# Designing a minibinder for a Listeria methyltransferase

The target is methylated-DNA--protein-cysteine methyltransferase from Listeria.

Target sequence: MLKQTSDSPVGTLFIIIEDAHITKISYDEPTNWEILAGEKGEIAIYQQLLEQLAGYFEGEREVFDLPIFLQGTPFQQRVWQALSEIPYGVVVSYKDIAIAAGSPKAVQAVGQANRANPIPILIPCHRCVKSDGALGGYNGADIDKKQYLLALEKGLRLS

Starting binder: MTEEDRKLLAKYLKASARKSALRDKMMDNNGDATPEEIEEFLAAFNYFLDLGRERQARKLAARQ

Folding the sequences together gives this model.
Amino acid sequence: MLKQTSDSPVGTLFIIIEDAHITKISYDEPTNWEILAGEKGEIAIYQQLLEQLAGYFEGEREVFDLPIFLQGTPFQQRVWQALSEIPYGVVVSYKDIAIAAGSPKAVQAVGQANRANPIPILIPCHRCVKSDGALGGYNGADIDKKQYLLALEKGLRLS
Amino acid sequence: MTEEDRKLLAKYLKASARKSALRDKMMDNNGDATPEEIEEFLAAFNYFLDLGRERQARKLAARQ
Repeated sequence: MLKQTSDSPVGTLFIIIEDAHITKISYDEPTNWEILAGEKGEIAIYQQLLEQLAGYFEGEREVFDLPIFLQGTPFQQRVWQALSEIPYGVVVSYKDIAIAAGSPKAVQAVGQANRANPIPILIPCHRCVKSDGALGGYNGADIDKKQYLLALEKGLRLS
Repeated sequence: MTEEDRKLLAKYLKASARKSALRDKMMDNNGDATPEEIEEFLAAFNYFLDLGRERQARKLAARQ
């Protein structure tokens, strides 16, 4: 198991890699957090993640190619899979995702699954917004992160 | 903006409007959509996403 931190324009990222897969990226320090160096294979994946995140935040990388593993309910898995299909610089609604996840009536539950995304940035939950364009599914400082990622993907950081 | 970029943008915006109209029609029915309505939305949604990918690929190519 590897547990590491990385600085980013959206704050410190808390990263967990298990069994050669990224399983968590958190904006908030987990309880009882400790640094774990990990094994050679996990260190290699961590280095790839840092390299790809650097390219993403510089506006040079738009697609991630990293091993991830998502744990969740079948409904959460369908939502996260639908979110992963949203291209860089594109936004869709929670209603769009509810239909794409096979549960057209479950818009509120999609919002909950969006907030429960265990690997933000790589699974682009920030690309899902309310139908009127409002930023749902984030609170306080997390709304600022969502705004930052959306602005980055629109090319507004090139000054 | 090239003529090709302008045409692709027009397609993208039209695709966005169509998938949103299909979505809203289904939601007006309290989500009680037929399998055919769901399939039509998913096709429109996937086409919209594909155009988004194409626009991004052109943008990257223009950067050199």

Every structure and outcome here is a computed prediction, not a laboratory measurement.

## Around the target's Ile99 and Glu62

Q: Should we expect L42S to boost binding?

A: Yes, a boost is predicted. Leu42, on binder helix 2, rests against target Ile99, while serine makes no lasting contact. Elsewhere, binder Gln56 gains a hydrogen bond to the target's Tyr88 backbone, and binder Leu60 leaves target Glu62, so the helix may sit differently. This mutant becomes the parent, the best design so far and the basis for further substitutions.

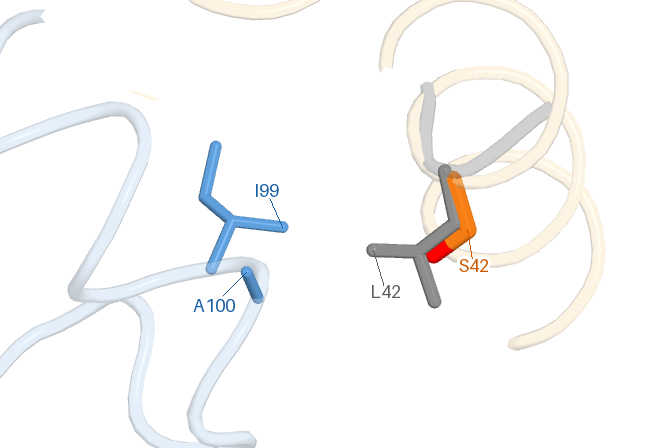
L42S near target Ile99 and Ala100, with the old side chain gray, the new one orange and target residues blue. Dashes in these pictures mark polar contacts in a single prediction; the discussion ignores those that don't recur across predictions.

Q: Is there reason to worry about S16N/M26Y?

A: Yes, binding is predicted to worsen, so the parent stays. On binder helix 1, neither residue at 16 steadily touches the target. Met26 leans on target Ile99 but Tyr26 does not, perhaps because its rigid ring fits poorly.

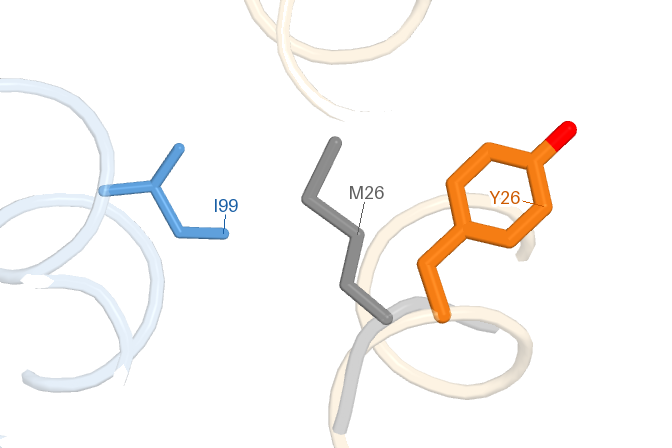
M26Y near target Ile99.

Q: Does K19H/Q56S sacrifice binding strength?

A: No, predicted strength improves, and both substitutions carry forward. On binder helix 1, His19 only grazes target Asp96, where lysine formed a salt bridge. Ser56 keeps glutamine's hydrogen bond to target Glu62 but loses its other contacts with Glu62 and Tyr88. These losses do not explain the gain.

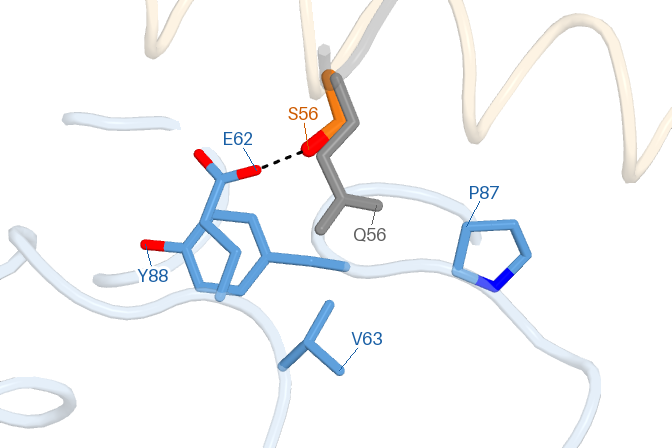
Q56S among target Glu62, Val63, Pro87 and Tyr88.

## The Asp96 face and its neighbors

Q: After R23H/M27Q, does the binder hold the target more or less avidly?

A: Far less, by prediction, with no reliable binding position. On the parent's helix 1, Arg23 forms a salt bridge with target Asp96 and lies against Lys95 and Ile99, while Met27 covers target Lys95, Ile99 and Pro104. Shorter, mostly neutral histidine and polar glutamine probably replace these poorly.

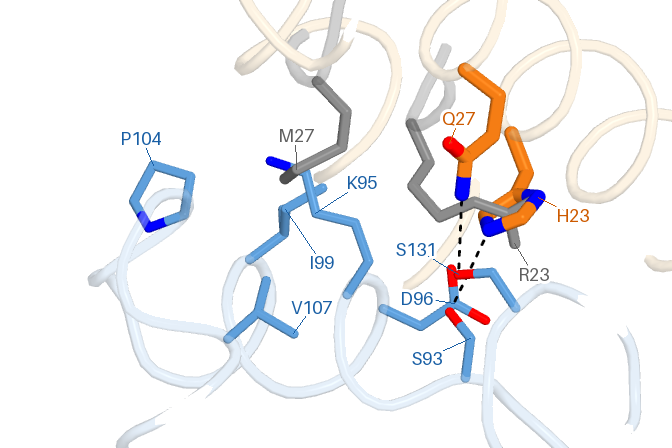
R23H/M27Q near target Lys95, Asp96, Ile99 and Pro104.

Q: Is the binder improved by F41E/F48V?

A: It appears not; predicted binding drops sharply, and the complex becomes uncertain. On binder helix 2, Phe41 covers target Asp96 and Ile99, and Phe48 meets target Val90. Glutamate may repel Asp96, and valine may fall short of Val90.

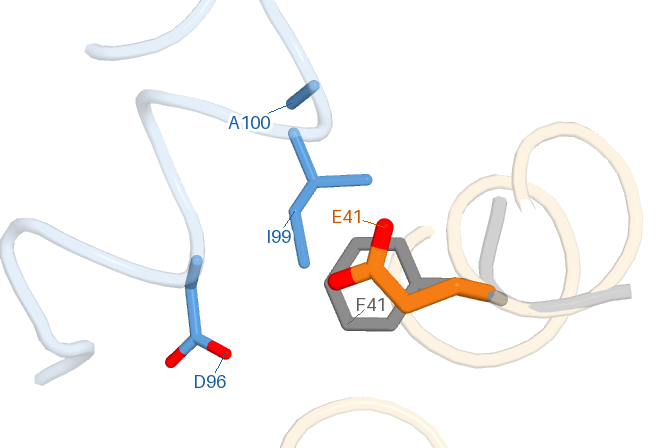
F41E, laid onto the parent's pose, near target Asp96, Ile99 and Ala100.

Q: Should we expect tighter binding from F41M/L49I?

A: No, expect a steep decline, with no dependable pose. Methionine is hydrophobic but lacks the flat ring of binder Phe41. Isoleucine branches closer to the backbone than binder Leu49, which fits against target Glu85 and Pro87. Either change of shape could be responsible.

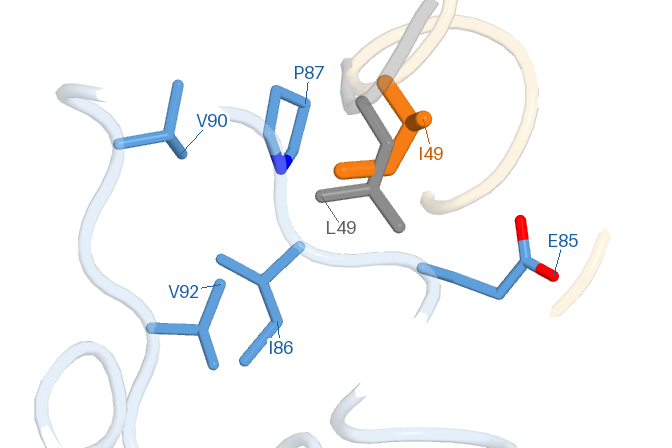
L49I, laid onto the parent's pose, near target Glu85, Pro87 and Val90.

Q: Might R23G/F45K harm binding?

A: Yes, severe harm is predicted, and the binder cannot be placed reliably. Glycine removes binder Arg23's salt bridge partner for target Asp96 and can loosen a helix. Lysine brings charge to helix 2, where binder Phe45 covers target Val92, Asp96 and Ala100, a largely nonpolar patch.

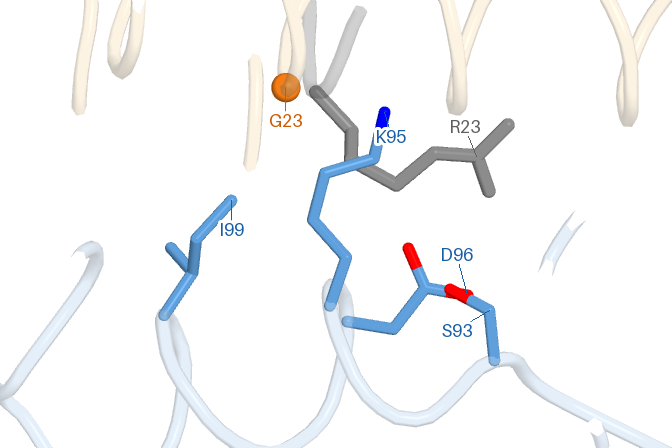
R23G near target Ser93, Lys95, Asp96 and Ile99.

## Helix 2 and the binder's loop

Q: Does S56Q/L60R cost binding strength?

A: No, predicted strength is about the same, and the parent stays. Binder Gln56 gives up serine's hydrogen bond to target Glu62 and rests on Tyr88. Binder Arg60 touches Glu62, as leucine does in this parent, and adds a salt bridge. The gains and loss may cancel.

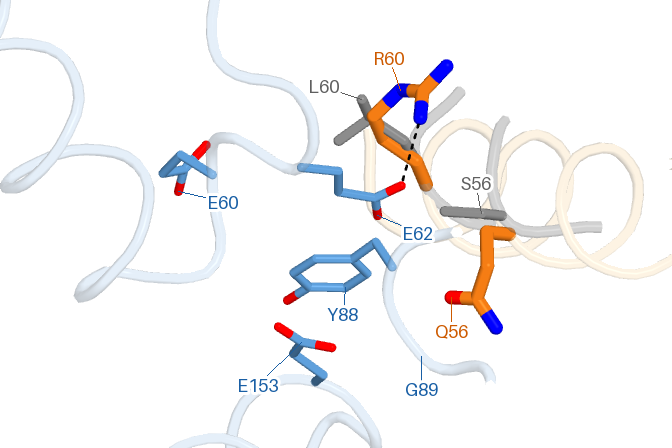
S56Q/L60R near target Glu60, Glu62 and Tyr88.

Q: With G31R/G52Q, is binding stronger or weaker?

A: Much weaker, the prediction says. Gly31, in the binder's loop, skims target Pro104 and Lys105; arginine skims only the like-charged Lys105. On helix 2, Gln52 presses against target Pro87 and Val90, which glycine merely brushes. Crowding there or strain in the loop could outweigh the added contact.

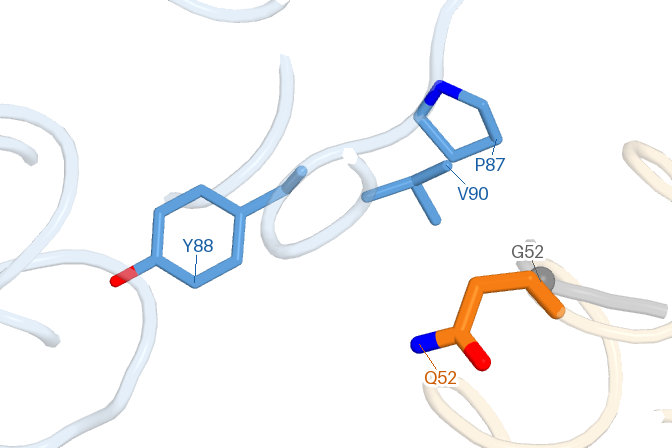
G52Q near target Pro87, Tyr88 and Val90.

Q: Does G31A/F48L make a better binder?

A: It appears not; predicted binding is far worse, without a trustworthy pose. The binder's loop may need glycine's backbone freedom at 31, or leucine may cover target Val90 less well than binder Phe48.

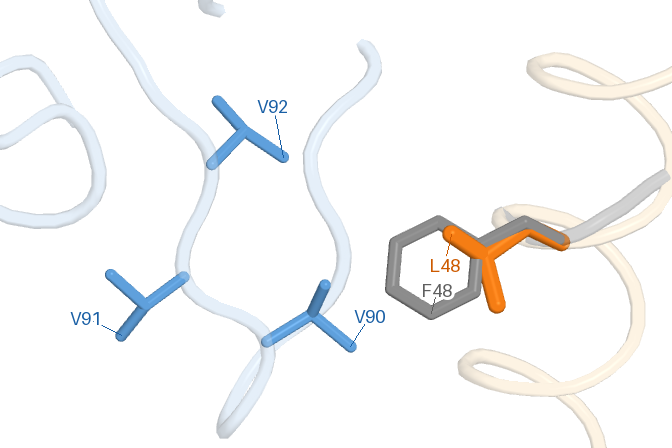
F48L near target Val90, Val91 and Val92.

Q: Should we expect a gain from D32S/F45L?

A: No, expect a large loss and an uncertain complex. Serine cannot form the salt bridge that Asp32, in the binder's loop, makes with target Lys105. Leucine offers less surface than binder Phe45 to target Val92 and Ala100. Either could matter.

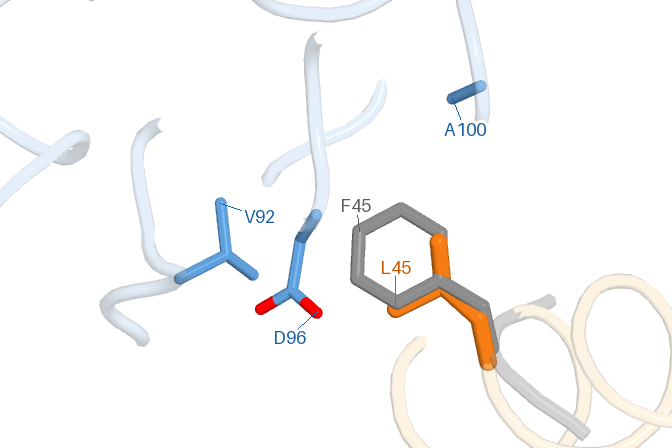
F45L near target Val92, Asp96 and Ala100.

Q: Should L49I/S56Y concern us?

A: Yes, binding is predicted to worsen greatly. Binder Ile49 keeps target Pro87 but loses Glu85. Binder Tyr56 trades the hydrogen bond to target Glu62 for packing against Glu62 and Val63, and binder Phe45 leaves target Ala100. The altered shapes may unseat helix 2.

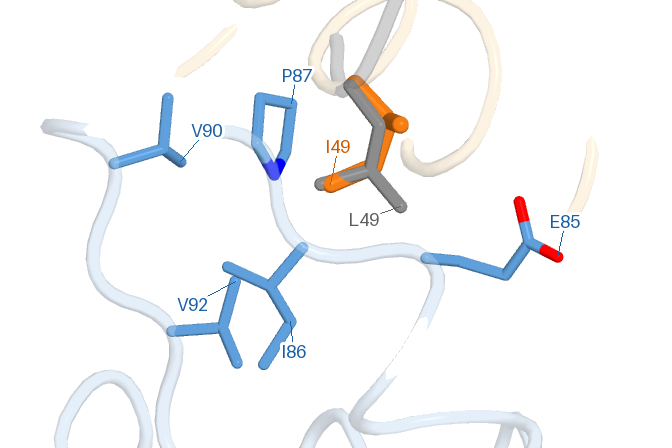
L49I near target Glu85, Ile86, Pro87 and Val90.

## Charged and nonpolar contacts across both helices

Q: Does R23D/D32N give up binding strength?

A: Yes, predicted strength falls heavily, and no clear pose emerges. Binder Asp23 would face target Asp96 with a like charge, while neutral binder Asn32 cannot form a salt bridge with target Lys105.

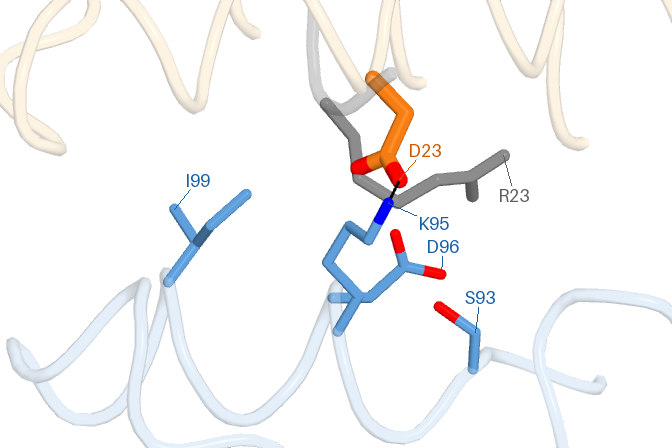
R23D near target Ser93, Lys95, Asp96 and Ile99.

Q: After K59A, is binding more or less avid?

A: Apparently neither; predicted binding is essentially unchanged, and the parent stays. Neither lysine nor alanine at this position on binder helix 2 steadily touches the target, which likely explains the tolerance.

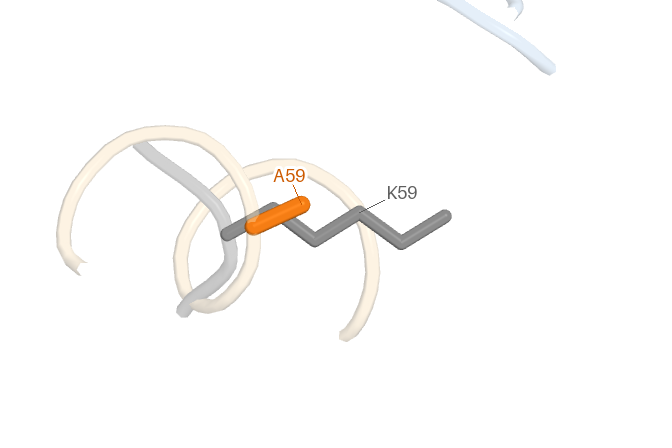
K59A, with no target residue close enough to draw.

Q: Is M26D an improvement?

A: It appears not; predicted binding is far worse, with no reliable placement. This lone substitution replaces binder Met26's contact with target Ile99 by a short, charged side chain. That nonpolar surface probably makes a poor home for aspartate.

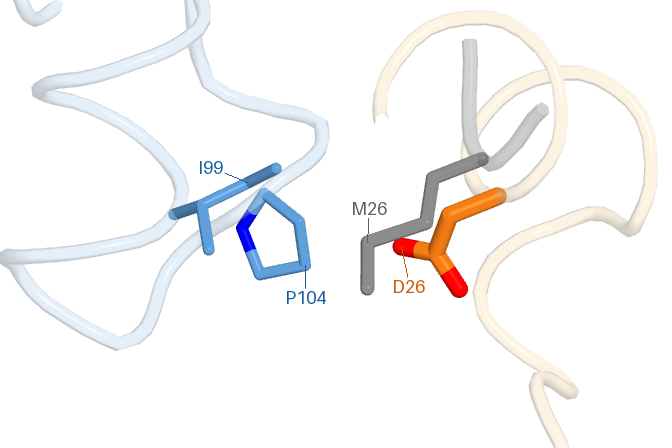
M26D near target Ile99 and Pro104.

Q: Should we expect M26I/S42L to strengthen binding?

A: Yes, a gain is predicted, and this mutant becomes the parent. Binder Ile26 keeps the contact with target Ile99. The restored binder Leu42 now meets target Ala100, rather than Ile99 as at the start. Since removing this leucine helped earlier, its value may depend on its surroundings, or Ile26 may supply the gain.

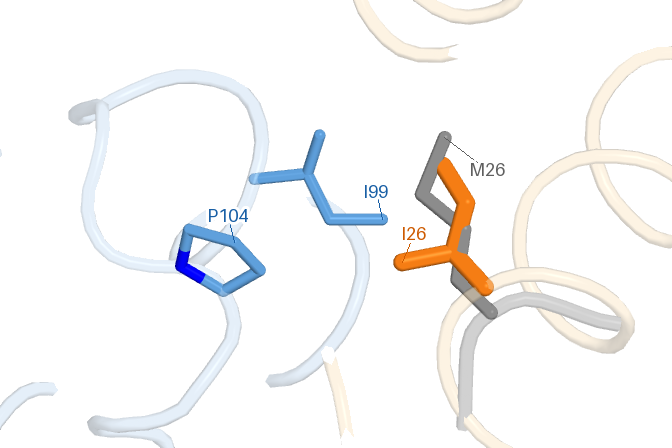
M26I near target Ile99 and Pro104.

Q: Could R23H/F48L damage binding?

A: Yes, heavy damage is predicted, and the pose becomes uncertain. Histidine likely cannot sustain binder Arg23's salt bridge to target Asp96, and leucine removes binder Phe48's ring from target Val90. Both substitutions also appear in earlier losing pairs, but neither is tested alone.

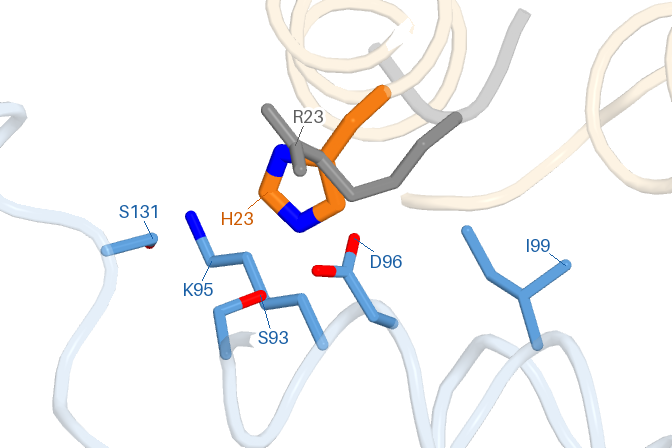
R23H near target Lys95, Asp96 and Ile99.

Q: Does F41Y/A57K sacrifice binding strength?

A: No, predicted strength is roughly preserved, and the parent stays. Binder Tyr41 keeps a ring on target Ile99 and hydrogen bonds to Asp96, though binder Phe45 loses target Ala100. On helix 2, Lys57 only brushes target Glu62, as alanine does.

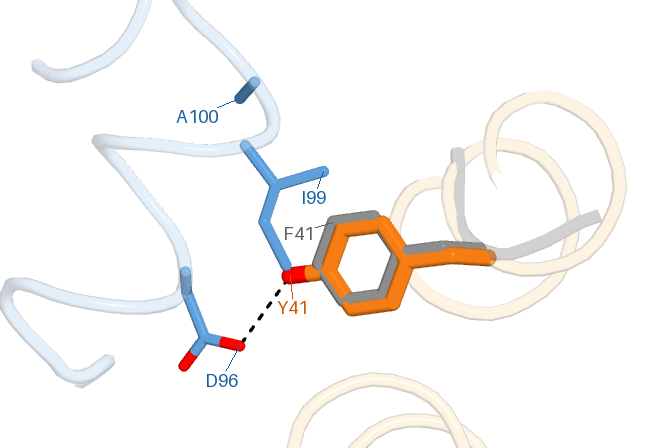
F41Y near target Asp96, Ile99 and Ala100.

## What the target wants from a binder

The best design carries K19H/M26I/Q56S, with position 42 back to leucine. It has a confidently modelled interface and is predicted to bind far better than the start.

Final binder: MTEEDRKLLAKYLKASARHSALRDKIMDNNGDATPEEIEEFLAAFNYFLDLGRERSARKLAARQ

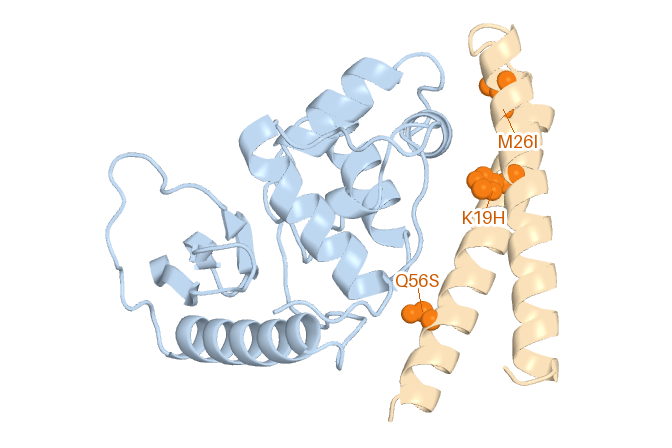
The final complex, with the target pale blue, the binder pale orange and side chains that differ from the start as orange spheres.

The predictions favor nonpolar cover for the target's Ile99, Ala100, Val92, Val90 and Pro87. The binder supplies it with isoleucine or methionine at 26, Met27, an aromatic ring at 41, Phe45, Phe48 and Leu49.

They also favor keeping two salt bridges: binder Arg23 to target Asp96, and binder Asp32 to target Lys105. In the final model, binder His19 hydrogen bonds to target Asp96, and binder Ser56 to target Glu62 and the Tyr88 backbone. Binder Arg53 and Arg63 pair with target Glu85 and Glu62, respectively, though neither arginine is ever substituted.

The predictions argue against acidic side chains facing target Asp96 or Ile99, loss of the binder's aromatic rings at 41, 45 and 48, and replacement of its Gly31 or Gly52. Most of this evidence comes from paired substitutions, so individual blame remains uncertain. The clearest single warning is aspartate at binder position 26, beside target Ile99.